The binder covers a surface of arsenate reductase, from the Terrabacteria group, made up of neighbouring strands, the N-terminal tail, nearby loops and part of a helix. Several arginines and a lysine give this surface patches of positive charge.

Target sequence: MPEPGRSVQIFGTDRDQATRAAVRFFKERRIAIHQVDLARKPIARGELRRFVERLGARALLDEGSKAYRDGGLAYVRMDDDEIVERLLATPALLRLPLVRFGDDVAAGRDEPTWKGWLARGSV

The starting design is a helical minibinder of 86 residues: GIDEEVFFLEHIVEEALRDGEYELAELYLNDLLGARFVQRQHRRGKTFAQVAEIARRRLRANPDDKVAQGMLYAAEEMADEERRAQ

The two are predicted to dock like this:
């Protein structure tokens, strides 16, 4: 059984291609995966905070999403707290997947970052 | 599997407590208690679908039953996992 320190938490949906890519990436490297299917269960504020603390709230916004365009968010000034409230209310704004490996976090499909985490663990 | 889920939840409850994230720890504890219930019922021979129905019945009586919410989530995820493994 994989140890908790060698596991990754992935927040996303099965229909999201980038989420599936993250699952495949870590499976191929034999990293234990804990998936949170956001279609079934919303992300908690405390879970999102872990990403915000490292990346800033704006990094979690998918500026290419339909939700972002329809909301006119390019024309709205938002601090981190306001962005967090919008992300919690409208998960379609999230830059999926959100990936946590211990204290390390990433948003979106970011294979270079994930590779870096694993290279450090193999030393 | 349900054993791995319980193990993971135990870890993140402890992590949240260590980090002083008590509201998050309480949320995870409800998930853990729900997953432990699912684990126990499954070991006693119930299918995950049967346990999900137990959780749904409790939620009809009280939609704010946080442990039952955790039971339902864990049972449905494990049922889906079994279907994907077949």
């Amino acid at each position: 059984m994989p140890e908790p320190g060698r596991s990754v938490q992935i927040f996303g949906t099965d229909r999201d291609q980038a989420t599936r890519a993250a699952v495949r990436f870590f499976k191929e490297r034999r990293i234990a995966i804990h998936q949170v299917d956001l279609a079934r269960k919303p992300i908690a504020r405390g879970e999102l905070r872990r990403f915000v603390e490292r990346l800033g709230a704006r990094a979690l916004l998918d500026e290419g999403s339909k939700a972002y365009r329809d909301g006119g968010l390019a024309y709205v000034r938002m601090d981190d707290d306001e962005i967090v409230e919008r992300l919690l209310a409208t998960p379609a704004l999230l830059r999926l997947p959100l990936v946590r490996f211990g204290d390390d976090v990433a948003a979106g499909r970011d294979e270079p970052t994930w590779k870096g985490w694993l290279a450090r663990g193999s030393v | 599997g349900i054993d791995e889920e319980v193990f993971f939840l135990e870890h993140i409850v402890e992590e949240a407590l260590r980090d002083g994230e008590y509201e998050l720890a309480e949320l995870y504890l409800n998930d853990l208690l729900g997953a432990r219930f699912v684990q126990r019922q499954h070991r006693r021979g119930k299918t995950f679908a049967q346990v999900a129905e137990i959780a749904r019945r409790r939620l009809r009586a009280n939609p704010d039953d946080k442990v039952a919410q955790g039971m339902l989530y864990a049972a449905e995820e494990m049922a889906d996992e079994e279907r994907r493994a077949q």

Binder helix 1 runs along the target's tail and strands, helix 2 meets the target helix around G46 and E47, and helix 4 lies by the target loop carrying R40 and K41. Every structure and binding effect described here is predicted by computation, and none is measured. Each candidate makes one mutation in the reference, meaning the best design so far.

The first candidate changes E to T at position 15, in helix 1, and ranks far worse than the starting design. E15 forms salt bridges with target R50 and R100, although it also lies near the like charge of target D103. With threonine, the binder cannot be placed reliably on the target, probably because a short, neutral side chain cannot pair with the arginines.

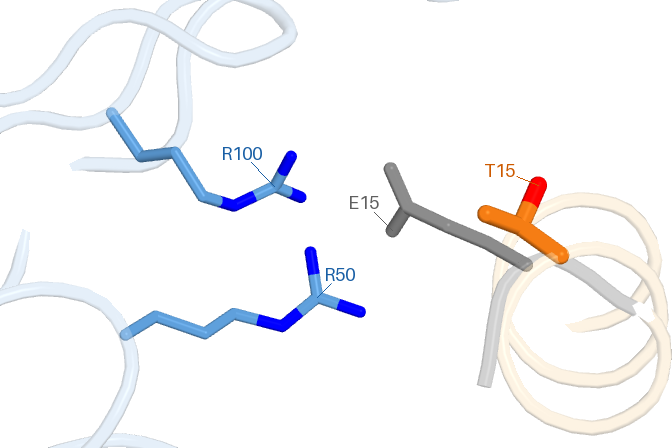
E to T at position 15 beside target R50 and R100, with the old side chain in gray, the new one in orange and target residues in blue. In every panel, a dashed line is a polar contact in that particular model; the text goes by what most predictions agree on, which may be fewer bonds.

Mutating D to E at position 80, in helix 4, leaves the ranking about the same. The aspartate makes a salt bridge with target R40, whereas the longer glutamate finds no lasting partner. That bridge seems to contribute little, and the reference keeps D80.

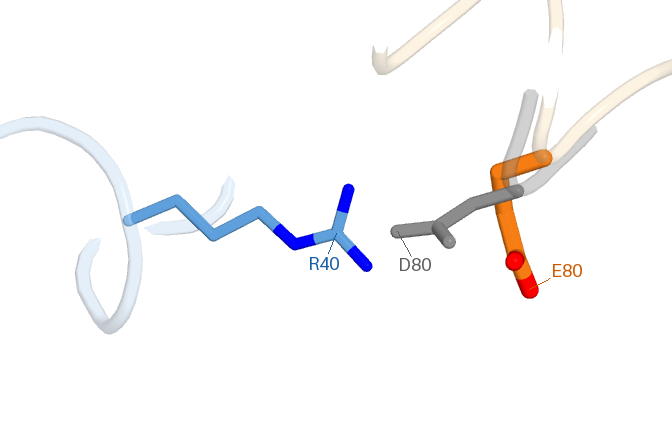
D to E at position 80, with target R40.

With D to M at position 80, the design ranks better and becomes the reference. Methionine gives up the salt bridge and only grazes target R40, while a backbone hydrogen bond appears between binder Y73 and that arginine. Since glutamate also loses the bridge but brings no benefit, the gain may come from how helix 4 settles with an uncharged side chain here.

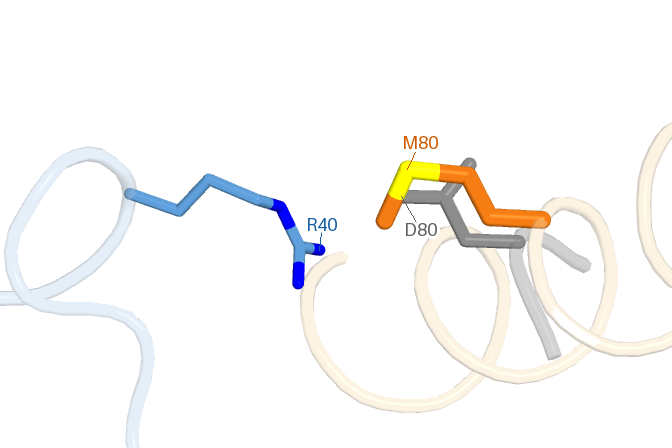
D to M at position 80, with target R40.

The mutation E to L at position 15 ranks far worse. Leucine is close to glutamate in size but cannot form its salt bridges with target R50 and R100, and the position of the binder again becomes uncertain. Filling the space appears to be no substitute for the charge.

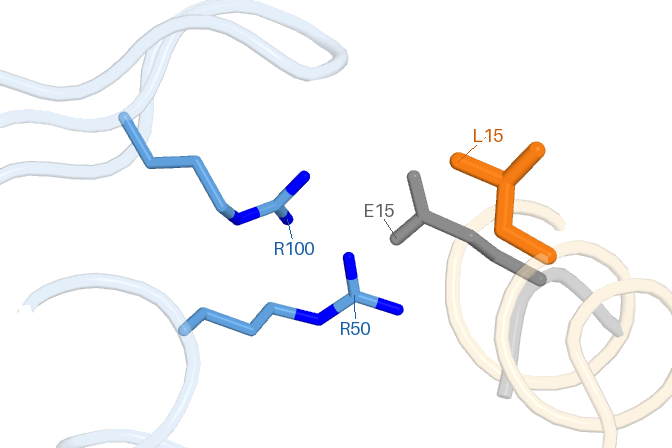
E to L at position 15, beside target R50 and R100.

In helix 2, Y to Q at position 28 gives a candidate that ranks worse. Tyrosine both lies against target E47 and hydrogen-bonds to it, while glutamine makes only marginal contact. Binder E15 also comes near the negative charge of target D103. Glutamine can donate hydrogen bonds, but it probably lacks the reach and broad face useful here.

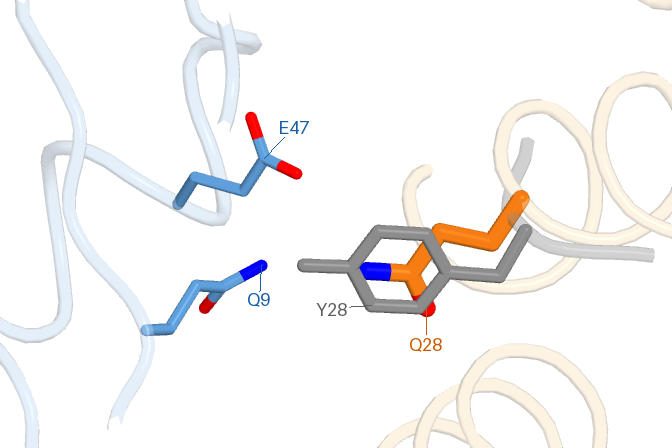
Y to Q at position 28, with target Q9 and E47.

Changing R to E at position 40 of the binder makes no real difference to the ranking, and the mutation is not kept. Neither side chain at this helix 2 position holds a contact with the target, which likely explains why even a charge reversal is tolerated.

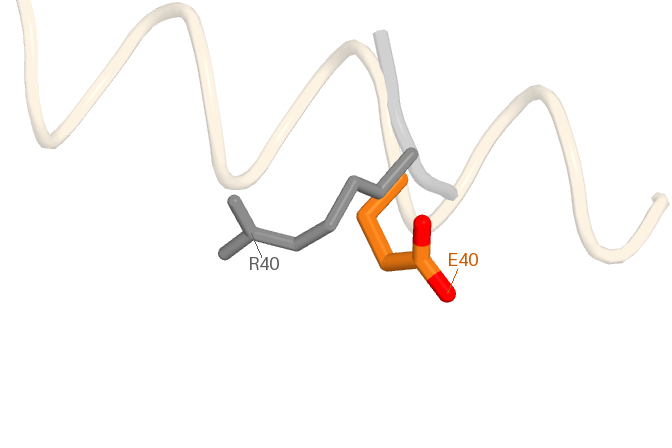
R to E at binder position 40, with no target residue near enough to draw.

Another charge reversal, E to K at position 77 in helix 4, ranks better. In the reference, E77 only brushes target R40. Lysine instead donates a hydrogen bond to the backbone of target Q35, a role suited to an amino group on a long, flexible chain. This apparently outweighs the loss of the backbone hydrogen bond between binder Y73 and target R40. The reference now carries M80 and K77.

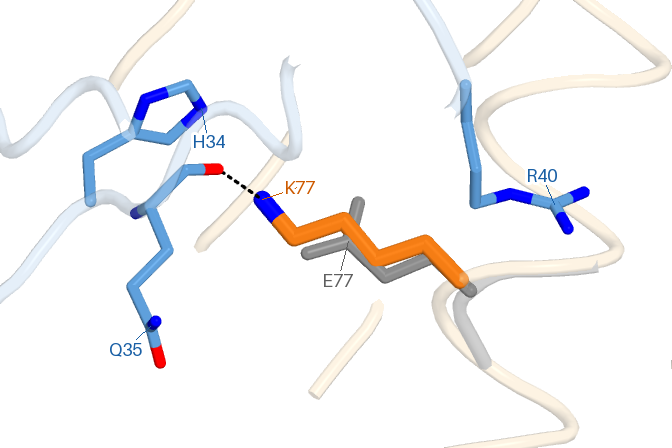
E to K at position 77, with target H34, Q35 and R40.

The candidate with L to Y at position 27, in helix 2, ranks worse. Leucine scarcely reaches target A44, whereas tyrosine rests against target K41 and A44 and hydrogen-bonds to the backbone of P42. Binder F8 also shifts from target Q9 toward S7, A32 and I33. These contacts do not readily explain the decline, and they show that added contact need not improve a design.

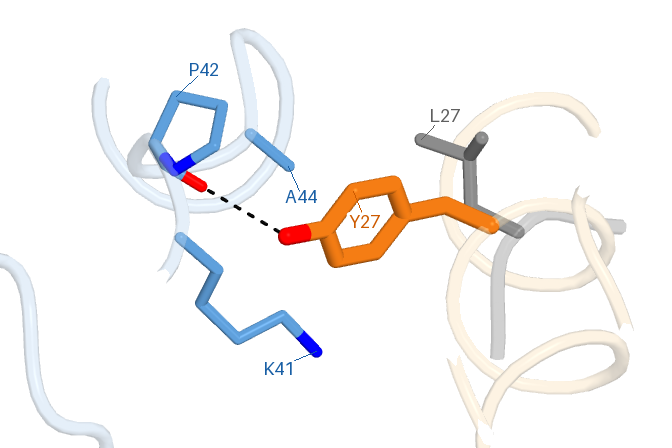
L to Y at position 27, with target K41, P42 and A44.

When the mutation is Y to G at position 28, the design ranks worse. Glycine has no side chain, so both the hydrogen bond and the ring contact with target E47 disappear. It may also loosen helix 2, but the similar outcome with glutamine points to the lost tyrosine interactions as the common cause.

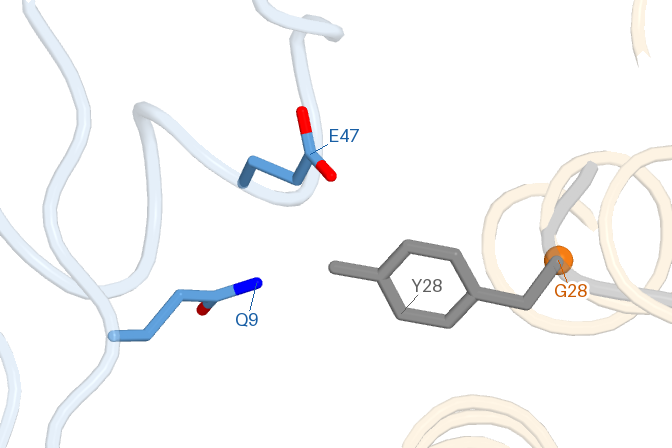
Y to G at position 28, with target Q9 and E47.

Back in helix 1, F to H at position 8 ranks worse than the reference. Phenylalanine lies across target Q9 and H34, on the strands. Histidine keeps H34 but trades Q9 for I33. Its smaller, more polar ring probably covers this patch less effectively.

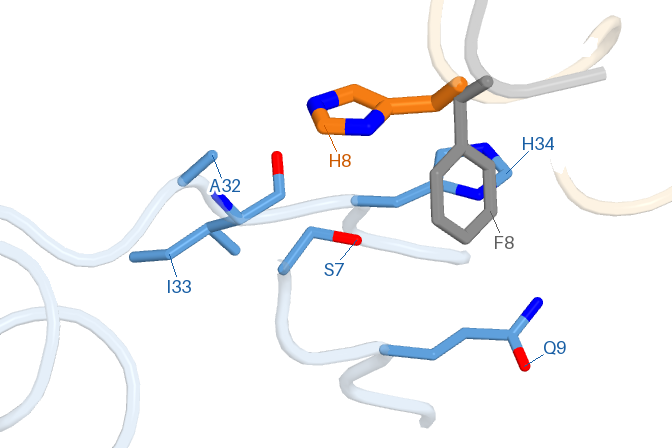
F to H at position 8, with target S7, Q9, A32, I33 and H34.

Substituting E to W at position 15 produces a far worse ranking. Here the reference's glutamate pairs with target R100 and sits near D103. Tryptophan leans on target R50 and R100 and hydrogen-bonds to D103, while binder D19 comes close to that same acid. The new contacts apparently cannot replace a salt bridge, and repulsion at D19 may add to the cost.

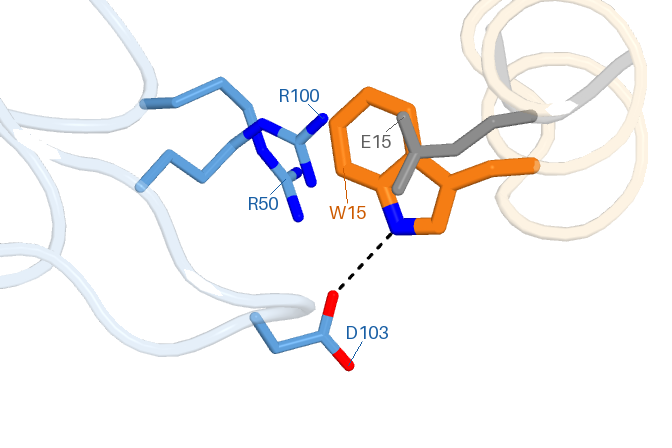
E to W at position 15, with target R50, R100 and D103.

A candidate carrying F to Q at position 8 ranks worse. Glutamine retains contact with target H34 but loses Q9. Elsewhere, binder I12 meets target H34, binder L24 meets target E47, and binder D19 approaches the like charge of target D103. As with histidine, a polar side chain seems a poor replacement for the hydrophobic ring.

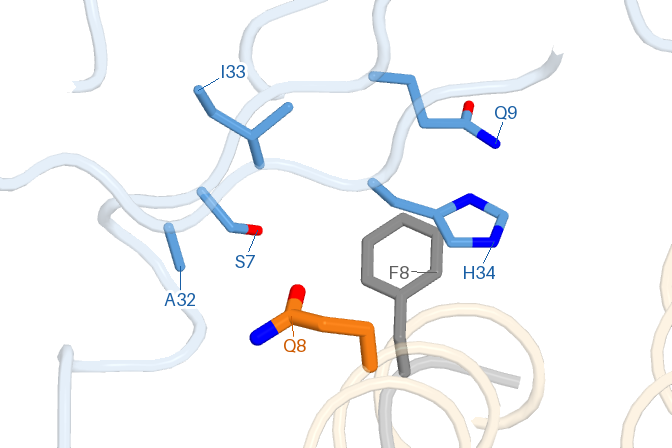
F to Q at position 8, with target S7, Q9, A32, I33 and H34.

With F to R at position 8, the ranking is far worse. Where phenylalanine sits against target Q9 and H34, the arginine variant yields no dependable arrangement of the complex, so its contacts cannot be read. The cost of burying a charge against the strands is a plausible reason.

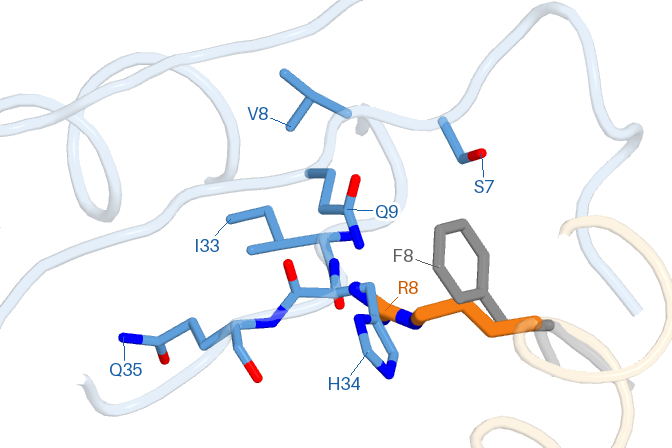
F to R at position 8, with the variant laid onto the reference's pose beside target S7, V8, Q9, I33, H34 and Q35.

In helix 4, E to Y at position 76 ranks about level with the reference, which stays unchanged. A salt bridge with target R40 gives way to a glancing contact. As at position 80, pairing a charge with this arginine appears dispensable.

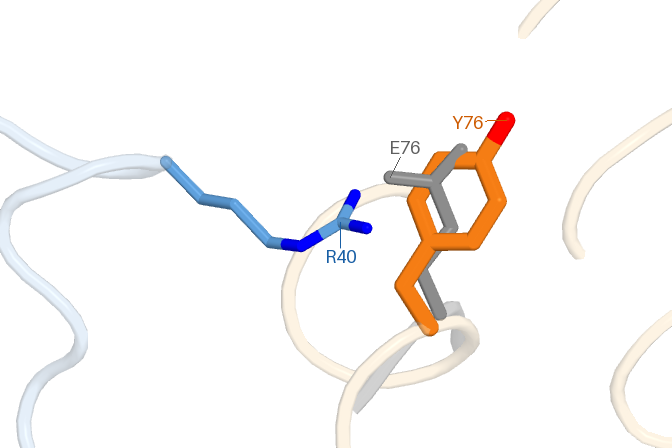
E to Y at position 76, with target R40.

Mutating I to Y at position 12, in helix 1, gives a design that ranks better. Isoleucine only skims target Q9 and R100, while tyrosine lies against Q9 and H34. Binder F8 leaves target Q9 and picks up P2 and S7, and binder F7 also gains P2. The larger ring probably lets these aromatic residues cover the strands and tail more fully together. Y12 joins K77 and M80 in the reference.

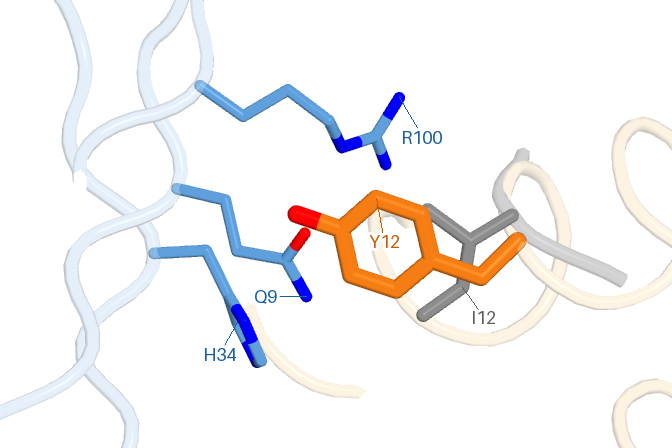
I to Y at position 12, with target Q9, H34 and R100.

Reversing the charge with E to R at position 15 ranks far worse. The salt bridges with target R50 and R100 vanish, and the arginine ends up near another positive residue, target K27. Binder F7 loses target P4, and binder F8 loses target I33. Repulsion from the target's arginines may be displacing the binder.

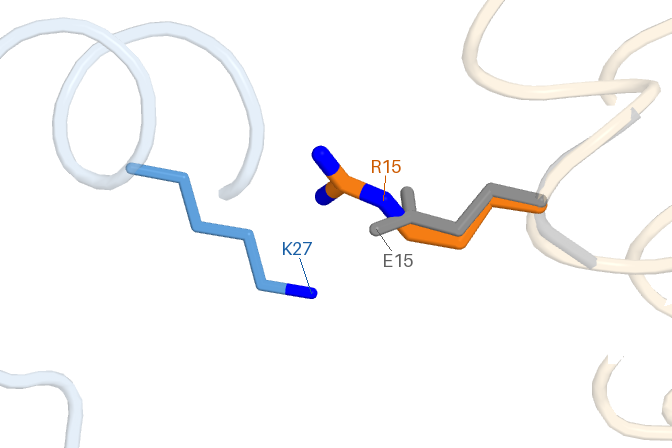
E to R at position 15, with the reference laid onto the variant's pose beside target K27.

The change of L to E at position 27 leaves the ranking essentially where it is and is not carried forward. Both side chains make only slight contact with target A44. Leucine therefore seems to contribute little at the interface, which suggests that the earlier tyrosine result reflects the added bulk more than the missing leucine.

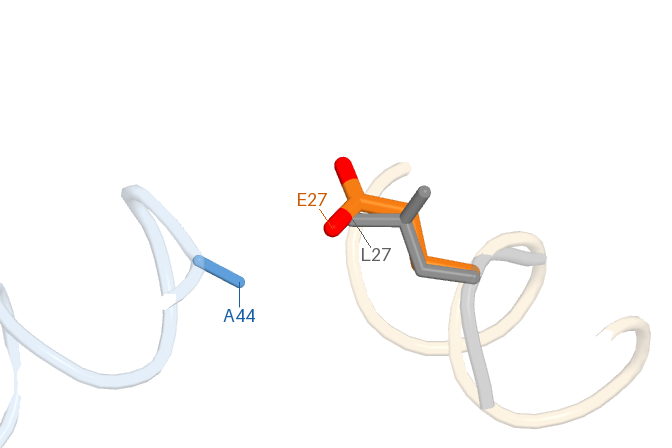
L to E at position 27, with target A44.

The best design overall combines D to M at position 80, E to K at position 77 and I to Y at position 12. It ranks far better than the start, and its interface is predicted with confidence.

Its sequence is: GIDEEVFFLEHYVEEALRDGEYELAELYLNDLLGARFVQRQHRRGKTFAQVAEIARRRLRANPDDKVAQGMLYAAEKMAMEERRAQ

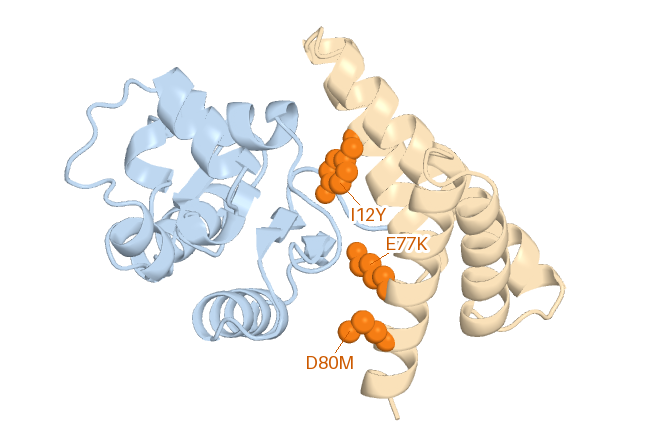
The whole final complex, with the target in pale blue, the binder in pale orange and the side chains that differ from the start as orange spheres.

Against this target, the predictions most clearly favor glutamate at binder position 15, facing target R50 and R100. Small polar, hydrophobic, aromatic and positive replacements all rank far worse. They also favor aromatic rings over the target's strands and tail, with phenylalanine at position 8 and tyrosine at position 12, and a tyrosine at position 28 to meet target E47. In helix 4, they prefer lysine at position 77, within reach of the backbone of target Q35, and methionine over an acid at position 80.

The changes to avoid, by the same predictions, are removing the negative charge at position 15, putting a polar or charged residue at position 8, shortening the side chain at position 28 and placing a bulky tyrosine at position 27. Binder positions 40 and 76 tolerate the mutations tried, and individual salt bridges to target R40 appear much less valuable than those made by E15.